# An antibody against the strands and helices of a DUF1488 protein

The surface this antibody Fv covered ran along the first two strands of its target, a DUF1488 family protein from Paraburkholderia sacchari, and spilled onto the neighboring helices and a loop. Every structure and every effect on binding here came from computational prediction, with nothing measured.

Target: MMRFVADVDGVPLDCAITAEALEDHFGADSALEESLRRAFARGETRIHAACTEAIGQAHGAVVLHSGYFRAEDD

Starting antibody: VH: QVQLVQSGPEVKKPGASVKVSCKASGYTFTNIYISWVRQAPGQGLEWLGWISLDSGETNYAQKFQGRVTMTTDTSTSTASMELRSLRSDDTAVYYCARAFFRDDFFDSDPWLALLAPWGQGTLVTVSS VL: DIQMTQSPVSLSASVGDRVTITCRASQSIDTYLNWYQQKPGRAPKLLIYYASRLLTGGPSRFSGRGSETEFSLTISSLQPEDFATYYCQQTDSYPATFGQGTKLEIK

The two are predicted to dock like this:
Amino acid sequence: MMRFVADVDGVPLDCAITAEALEDHFGADSALEESLRRAFARGETRIHAACTEAIGQAHGAVVLHSGYFRAEDD
Amino acid sequence: QVQLVQSGPEVKKPGASVKVSCKASGYTFTNIYISWVRQAPGQGLEWLGWISLDSGETNYAQKFQGRVTMTTDTSTSTASMELRSLRSDDTAVYYCARAFFRDDFFDSDPWLALLAPWGQGTLVTVSS
Amino acid sequence: DIQMTQSPVSLSASVGDRVTITCRASQSIDTYLNWYQQKPGRAPKLLIYYASRLLTGGPSRFSGRGSETEFSLTISSLQPEDFATYYCQQTDSYPATFGQGTKLEIK
Repeated sequence: MMRFVADVDGVPLDCAITAEALEDHFGADSALEESLRRAFARGETRIHAACTEAIGQAHGAVVLHSGYFRAEDD
Repeated sequence: QVQLVQSGPEVKKPGASVKVSCKASGYTFTNIYISWVRQAPGQGLEWLGWISLDSGETNYAQKFQGRVTMTTDTSTSTASMELRSLRSDDTAVYYCARAFFRDDFFDSDPWLALLAPWGQGTLVTVSS
Repeated sequence: DIQMTQSPVSLSASVGDRVTITCRASQSIDTYLNWYQQKPGRAPKLLIYYASRLLTGGPSRFSGRGSETEFSLTISSLQPEDFATYYCQQTDSYPATFGQGTKLEIK
């Protein structure tokens, strides 16, 4: 799981995205850190949008699983 | 979203104690750490220590060891910082801030570096 | 304690300028360094963590670089809202220490 901080309307938000989501939707070719970071950078706009949408559902830190992005791809 | 709301300003005399509270709201938290940082007028930032809201575990900066006590009330999601034996150079704005882990993939040390969000600050004035 | 030394202490610049603020640690801190922005009367705001990581969705004109003992914050094209005081903070060792700040003023 890769943790990061998002700026959502000027408010910092503690977030995470799974290695599976980065592999499945953003082109990570392994679970190695460098591969995951390249995939994260490729998907940064979509990942930020996901954090923004998830705020309304949050009871804690936002965790983005692969299933979240499957609906968008369809 | 997390909000940190601090107690109001305090005026104290040298030798007294002050207790500043910091209420976390916005959603229920687990594994939340609160750091305390102060800023003297026109000066930079100084870290005092952290407390875990869940466990009450603390880590104090050595400079404040023996003068500071941090406590929690988990039923109200509130952290408090008490500074004793006040001196005039303790006059500052005292901030609480949520502390994040320092490593994206591993956090084997709860050394709590990412401070966001911050409370609004509490001015503590120590004057004789 | 690890001393964090910022340079310059103050800086005057114009909208559109490229500016760089540096931060030096008294010992190696790997990449455990944050940058904060503070406007008068407000709490500091996290800009960059782990030396080079801009908050996701944050303004792309900010970038951080460095490791070990030498770090920098660069603003590629200053905007009016960027005039503030900037602090670095090391997060490698207790106590967490801050640089003394760099005040960025409009020219």

Residues are numbered sequentially along each chain. Antibody residues are marked heavy or light, and the others belong to the target. Each design was made from the baseline, the best design up to that point, and compared with it.

## CDR-H3 and CDR-L2 on either side of the first strand

Heavy F105P + light A96V changed heavy Phe105, which lay against Met2, Glu33, Leu36 and Arg37, and light Ala96, which had no steady contact. Predicted binding went down, and the model could not place the antibody with confidence. Losing the aromatic ring was a plausible cause, though the pair could not be separated.

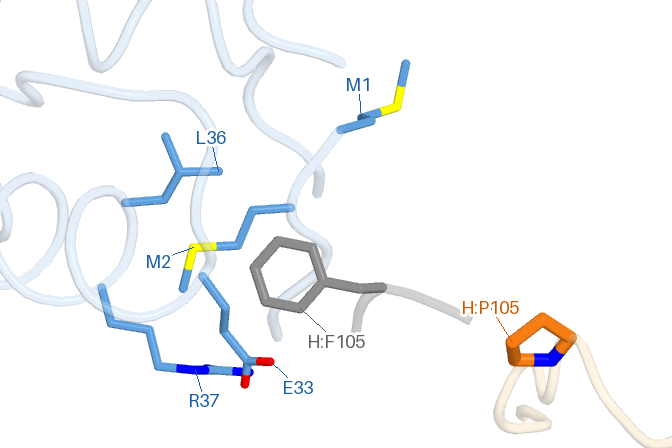
Heavy F105P, laid onto the baseline pose near Met2, Glu33, Leu36 and Arg37, with the old side chain gray, the new one orange and target residues blue. The close-ups each come from a single predicted structure, whose polar contacts are dashed; the discussion ignores those that don't recur across predictions.

In heavy Y27N + light T56I, the tyrosine had touched His59 and Gly60. The threonine had sat against Phe4, Ala6, Phe40 and His48, its backbone hydrogen-bonded to Val5 and Asp7. The computed call was weaker binding. No reliable pose emerged, and either substitution could have been responsible.

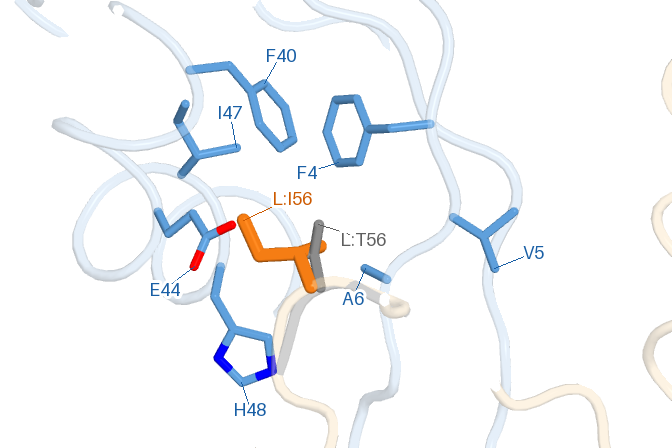
Light T56I among Phe4, Ala6, Phe40 and His48.

Heavy F105W + light L55S altered the ring beside Leu36 and a leucine resting on Val5, Ala6, Asp7 and Pro12. The variant's predicted affinity decreased, and its placement was uncertain. Tryptophan may have been too bulky, or serine too small and polar.

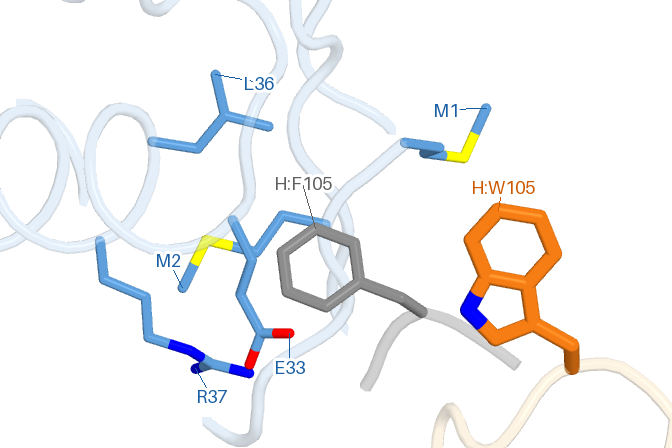
Heavy F105W, laid onto the baseline pose near Met2, Leu36 and Arg37.

Light L55T tested that same leucine alone. The complex was predicted to form less readily, again without a dependable pose. The Val5 and Pro12 patch seemed to need more hydrocarbon than threonine offered.

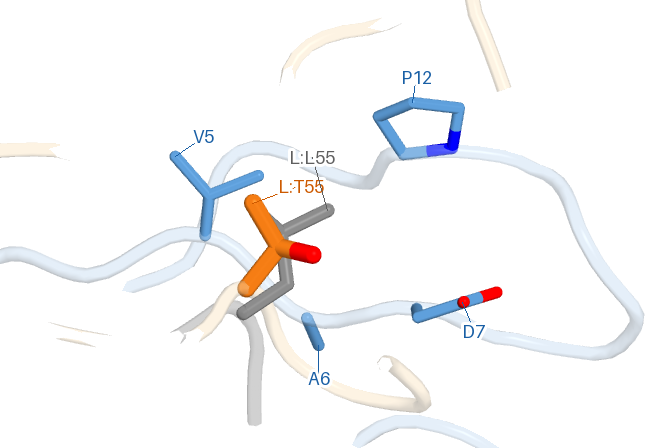
Light L55T, laid onto the baseline pose near Val5, Ala6, Asp7 and Pro12.

Heavy F106L + light T56L paired a phenylalanine lacking steady contacts with the threonine facing Phe4 and Phe40. The modelled complex showed improved binding, and this became the baseline. Heavy Leu106 touched Arg3, while light Leu56 kept the threonine's contacts and added Glu44 and Ile47. Leucine probably filled this largely nonpolar pocket better, though both substitutions may have contributed.

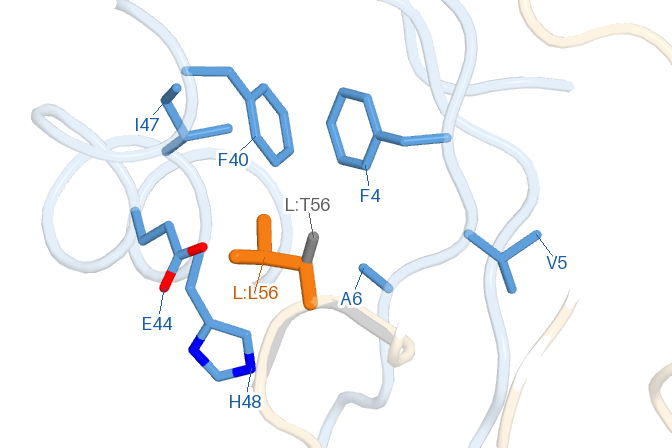
Light T56L among Phe4, Phe40, Glu44, Ile47 and His48.

## CDR-H3 around Arg3 and Asp14

Heavy F101M + F105D replaced a ring packed on Arg3 and another that, in this baseline, only grazed Arg3 and Glu33. The predicted interaction was neither stronger nor weaker, so the baseline stayed. Heavy Met101 brushed Arg3, heavy Asp105 had no steady partner, and heavy Phe29 picked up Gly60 and Ala61. With heavy Phe105 already loosely engaged, there was perhaps little to lose.

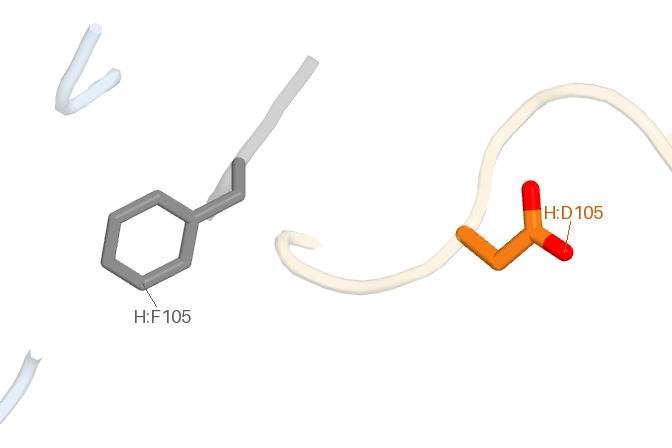
Heavy F105D, with the old binder laid onto the new pose and no target residue close enough to draw.

Heavy F105N + A116I changed that loose ring and an alanine touching Pro12. Predicted binding stayed put, and neither was kept. Heavy Asn105 made no steady contact, while heavy Ile116 reached Val5 as well as Pro12. The pose shifted, and gains by CDR-H1 may have been offset by light Tyr49 losing Val5 and heavy Phe100 losing Asp14.

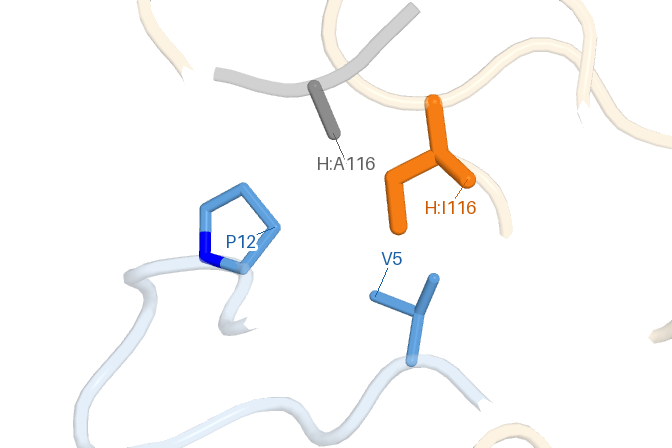
Heavy A116I beside Val5 and Pro12.

Heavy R98H + D104Q removed salt bridges to Asp14 and Arg37, respectively; the aspartate had also sat near the like-charged Glu33. The computed call was stronger binding, and both were carried forward. Heavy His98 had no steady contact, but heavy Gln104 packed on Met2 and Arg3 and hydrogen-bonded to the Arg3 backbone. Heavy Phe101 gained Val5, and heavy Phe105 regained Leu36 and Arg37, although light Arg53 lost a salt bridge to Glu33. Closer packing along the strand apparently outweighed the lost ion pairs, which are often worth little when exposed to water.

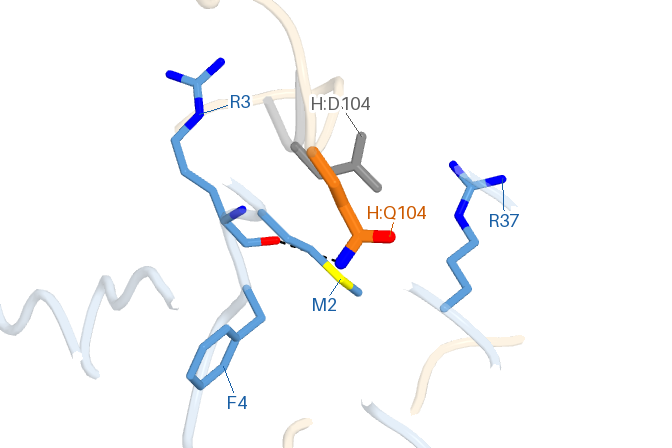
Heavy D104Q beside Met2, Arg3, Phe4 and Arg37.

## The Gly60 loop and the strand edge

Heavy F29M + light Y50D replaced a phenylalanine on Gly60 and Ala61 and a tyrosine without steady contacts. Predicted affinity decreased sharply. Heavy Met29 touched Ala61 and Val63, and light Asp50 found no partner. The pose moved, costing heavy Phe101 its hold on Phe4 and Val5 and heavy Gln104 a hydrogen bond to Arg3. Those indirect losses probably mattered most.

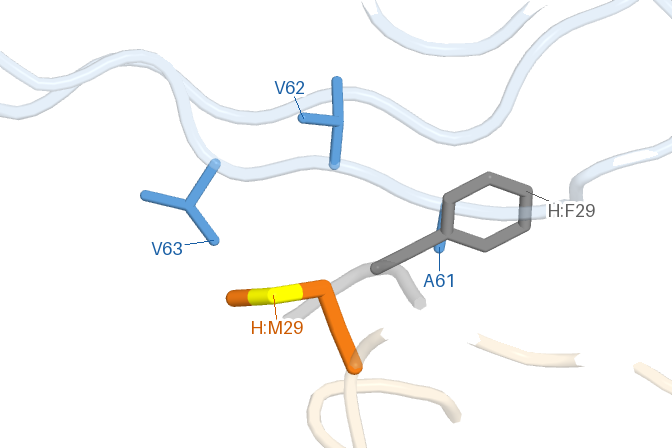
Heavy F29M near Ala61, Val62 and Val63, with the old binder laid onto the new pose.

Heavy Q104P took away the glutamine lying along Met2 and Arg3. The complex was expected to form about as readily, and the baseline stood. Proline kept the backbone-to-backbone hydrogen bond with Arg3, though the glutamine's other contacts went and heavy Phe105 lost Arg37. The main chain seemed to matter more here than the side chain.

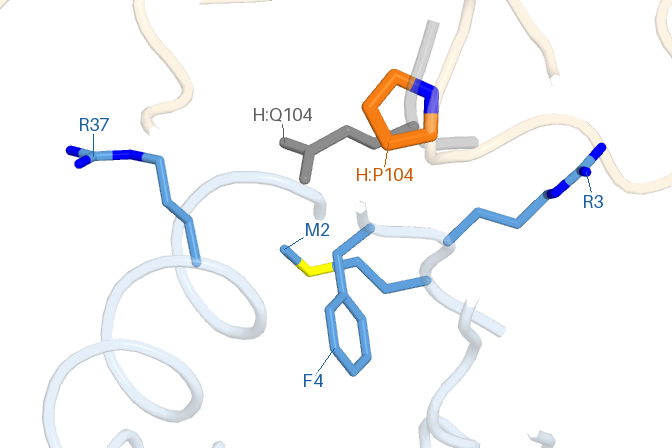
Heavy Q104P beside Met2, Arg3, Phe4 and Arg37.

Heavy F101N + light L55N swapped out the ring on Arg3, Phe4 and Val5 and the leucine on Val5, Asp7 and Pro12. The modelled complex showed severely impaired binding, with no trustworthy pose. Both nonpolar side chains had covered Val5, and small polar amides were probably poor substitutes.

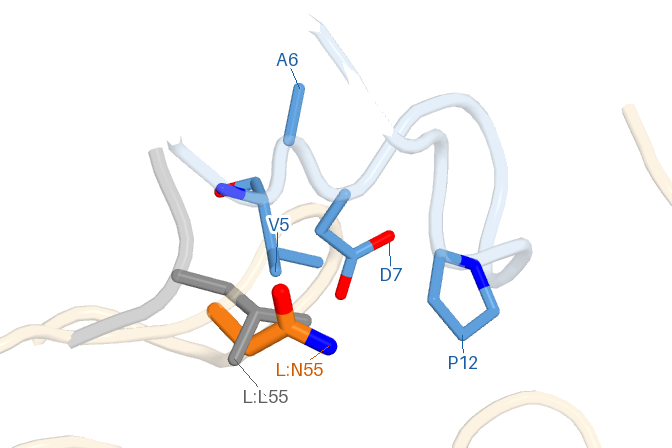
Light L55N, laid onto the baseline pose near Val5, Asp7 and Pro12.

Heavy F100G deleted a side chain that packed on Val5 and Asp14. This made the predicted interaction stronger and set a new baseline. The glycine's backbone hydrogen-bonded to Arg3, heavy Val2 reached Leu13, and heavy His98 settled on Asp14, although heavy Asp103 came near the like-charged Glu33. Less bulk or more flexibility may have let the loop sit closer.

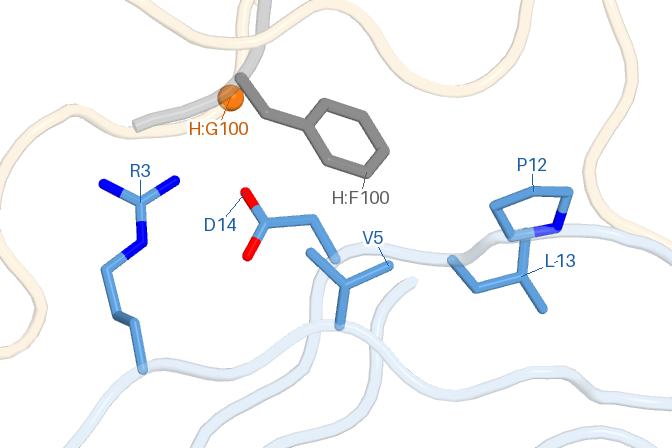
Heavy F100G near Arg3, Val5, Leu13 and Asp14.

## The Phe40 pocket and the Pro12 patch

Heavy F105L + light L56F exchanged the ring on Met2, Glu33, Leu36 and Arg37 and the leucine in the pocket of Phe4, Phe40 and Ile47. Predicted binding went down steeply, and no pose was convincing. The pocket may have been too tight for a ring, or the helix may have missed one.

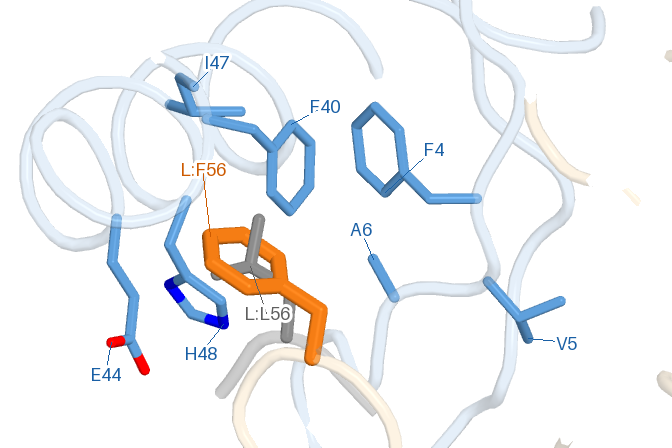
Light L56F among Phe4, Phe40, Ile47 and His48.

Heavy T28S + light L55I changed a threonine skimming His59, Gly60 and Ala61 and the leucine on Val5, Ala6, Asp7 and Pro12. By the model's call, binding was up, and both joined the baseline. Serine skimmed the same loop, and isoleucine kept the leucine's partners except Ala6. Isoleucine preserved the nonpolar bulk, but the contacts did not explain the gain.

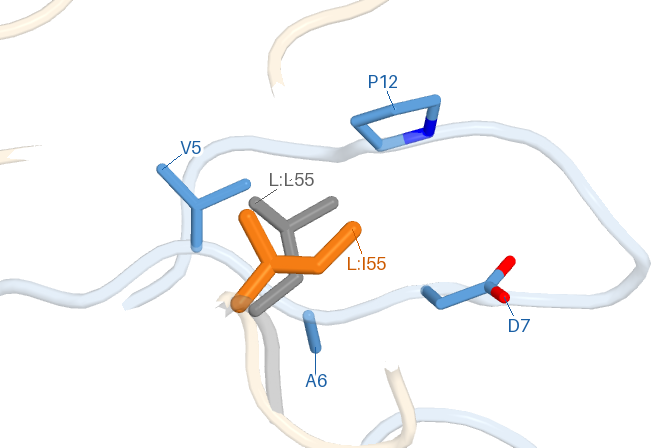
Light L55I beside Val5, Ala6, Asp7 and Pro12.

## CDR-H1 and the side chains over Val5 and Arg37

Heavy F29V shrank a residue that touched Ala61. Predicted affinity was maintained, and the baseline was unchanged. Valine made no steady contact, suggesting that the ring's touch on Ala61 contributed little.

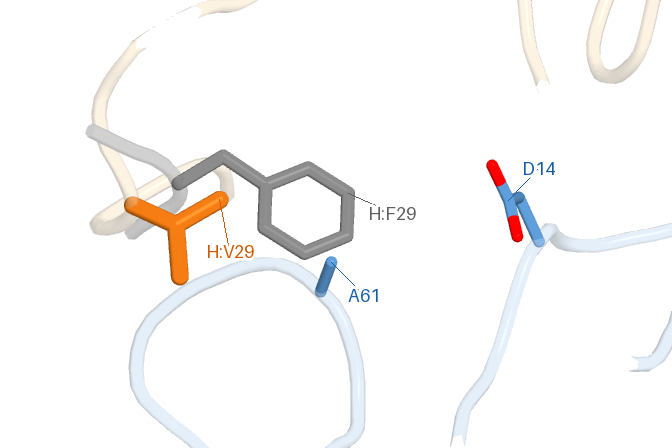
Heavy F29V near Asp14 and Ala61.

Heavy S28E + F101L replaced the serine at the Gly60 loop and the ring spanning Arg3, Phe4, Val5 and Asp14. The complex was predicted to form less readily. Glutamate packed on His59, while leucine retained only Arg3. Lost coverage of the strands was the likelier cause, although neither substitution was tested alone.

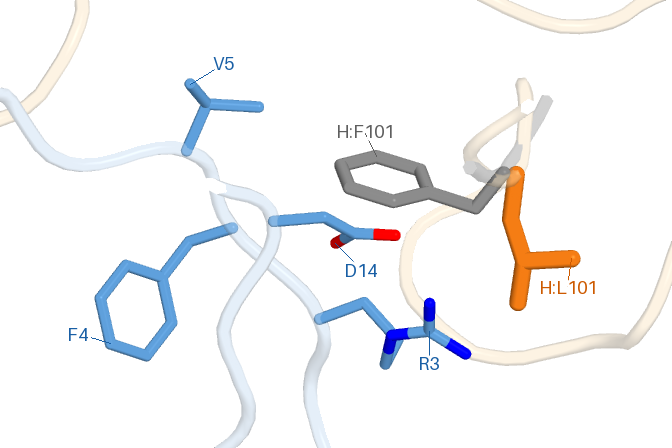
Heavy F101L beside Arg3, Phe4, Val5 and Asp14.

Light R53Y + I55R changed an arginine pressed against the like-charged Arg37 and the isoleucine on Val5, Asp7 and Pro12. Modelled binding was badly impaired, and the antibody's position became uncertain. Putting a charge on the nonpolar patch may have overwhelmed any relief from repulsion.

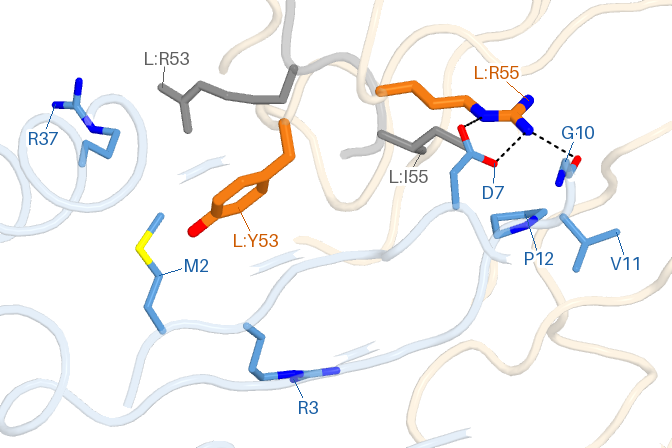
Light R53Y + I55R, with Arg3, Asp7, Pro12 and Arg37 among the target residues drawn.

Heavy F105H changed only the ring seated on Met2, Glu33, Leu36 and Arg37. It made the predicted interaction weaker. Histidine left that site and merely brushed Arg3, while heavy Phe29 gained Ala16. The site appeared to favor a nonpolar ring, though the earlier aspartate and asparagine designs suggested this mattered only when the loop was seated there.

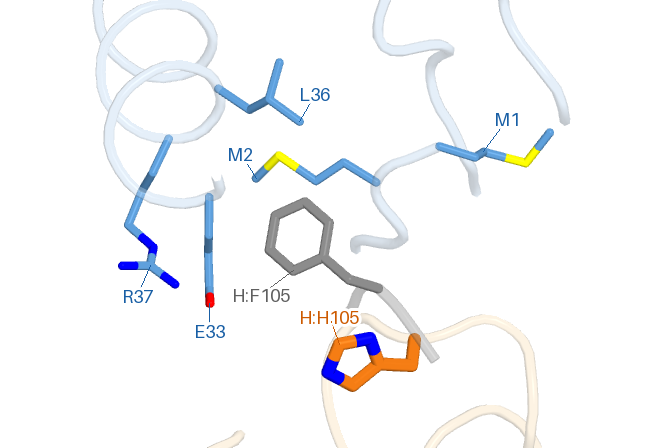
Heavy F105H near Met2, Glu33, Leu36 and Arg37.

## The whole interface

The best design combined heavy T28S + R98H + F100G + D104Q + F106L with light L55I + T56L. It had a confidently modelled interface and far better predicted binding than the starting antibody.

Final antibody: VH: QVQLVQSGPEVKKPGASVKVSCKASGYSFTNIYISWVRQAPGQGLEWLGWISLDSGETNYAQKFQGRVTMTTDTSTSTASMELRSLRSDDTAVYYCAHAGFRDQFLDSDPWLALLAPWGQGTLVTVSS VL: DIQMTQSPVSLSASVGDRVTITCRASQSIDTYLNWYQQKPGRAPKLLIYYASRLILGGPSRFSGRGSETEFSLTISSLQPEDFATYYCQQTDSYPATFGQGTKLEIK

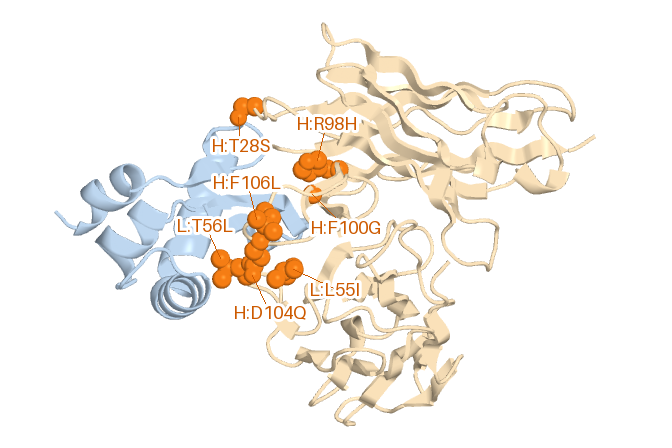
The final complex, with the target pale blue, the antibody pale orange and the side chains that differ from the start as orange spheres.

The predictions favored a binder that gripped the first strand through backbone hydrogen bonds, from heavy 104 to Arg3 and from light Tyr49 and Leu56 to Val5 and Asp7. Around those bonds they favored nonpolar packing: leucine at light 56 in the Phe4, Phe40 and Ile47 pocket, isoleucine or leucine at light 55 over Val5 and Pro12, phenylalanine at heavy 101 across the strands, and phenylalanine at heavy 105 against Met2, Leu36 and Arg37. Glycine suited heavy 100, and glutamine or proline suited heavy 104. The starting salt bridges appeared dispensable, as did the ring of heavy Phe29.

The clearest things to avoid were polar or charged side chains at light 55 and replacing heavy Phe101 or Phe105 once they were well seated. Isoleucine and phenylalanine at light 56 also looked risky, though each was only tested alongside another substitution.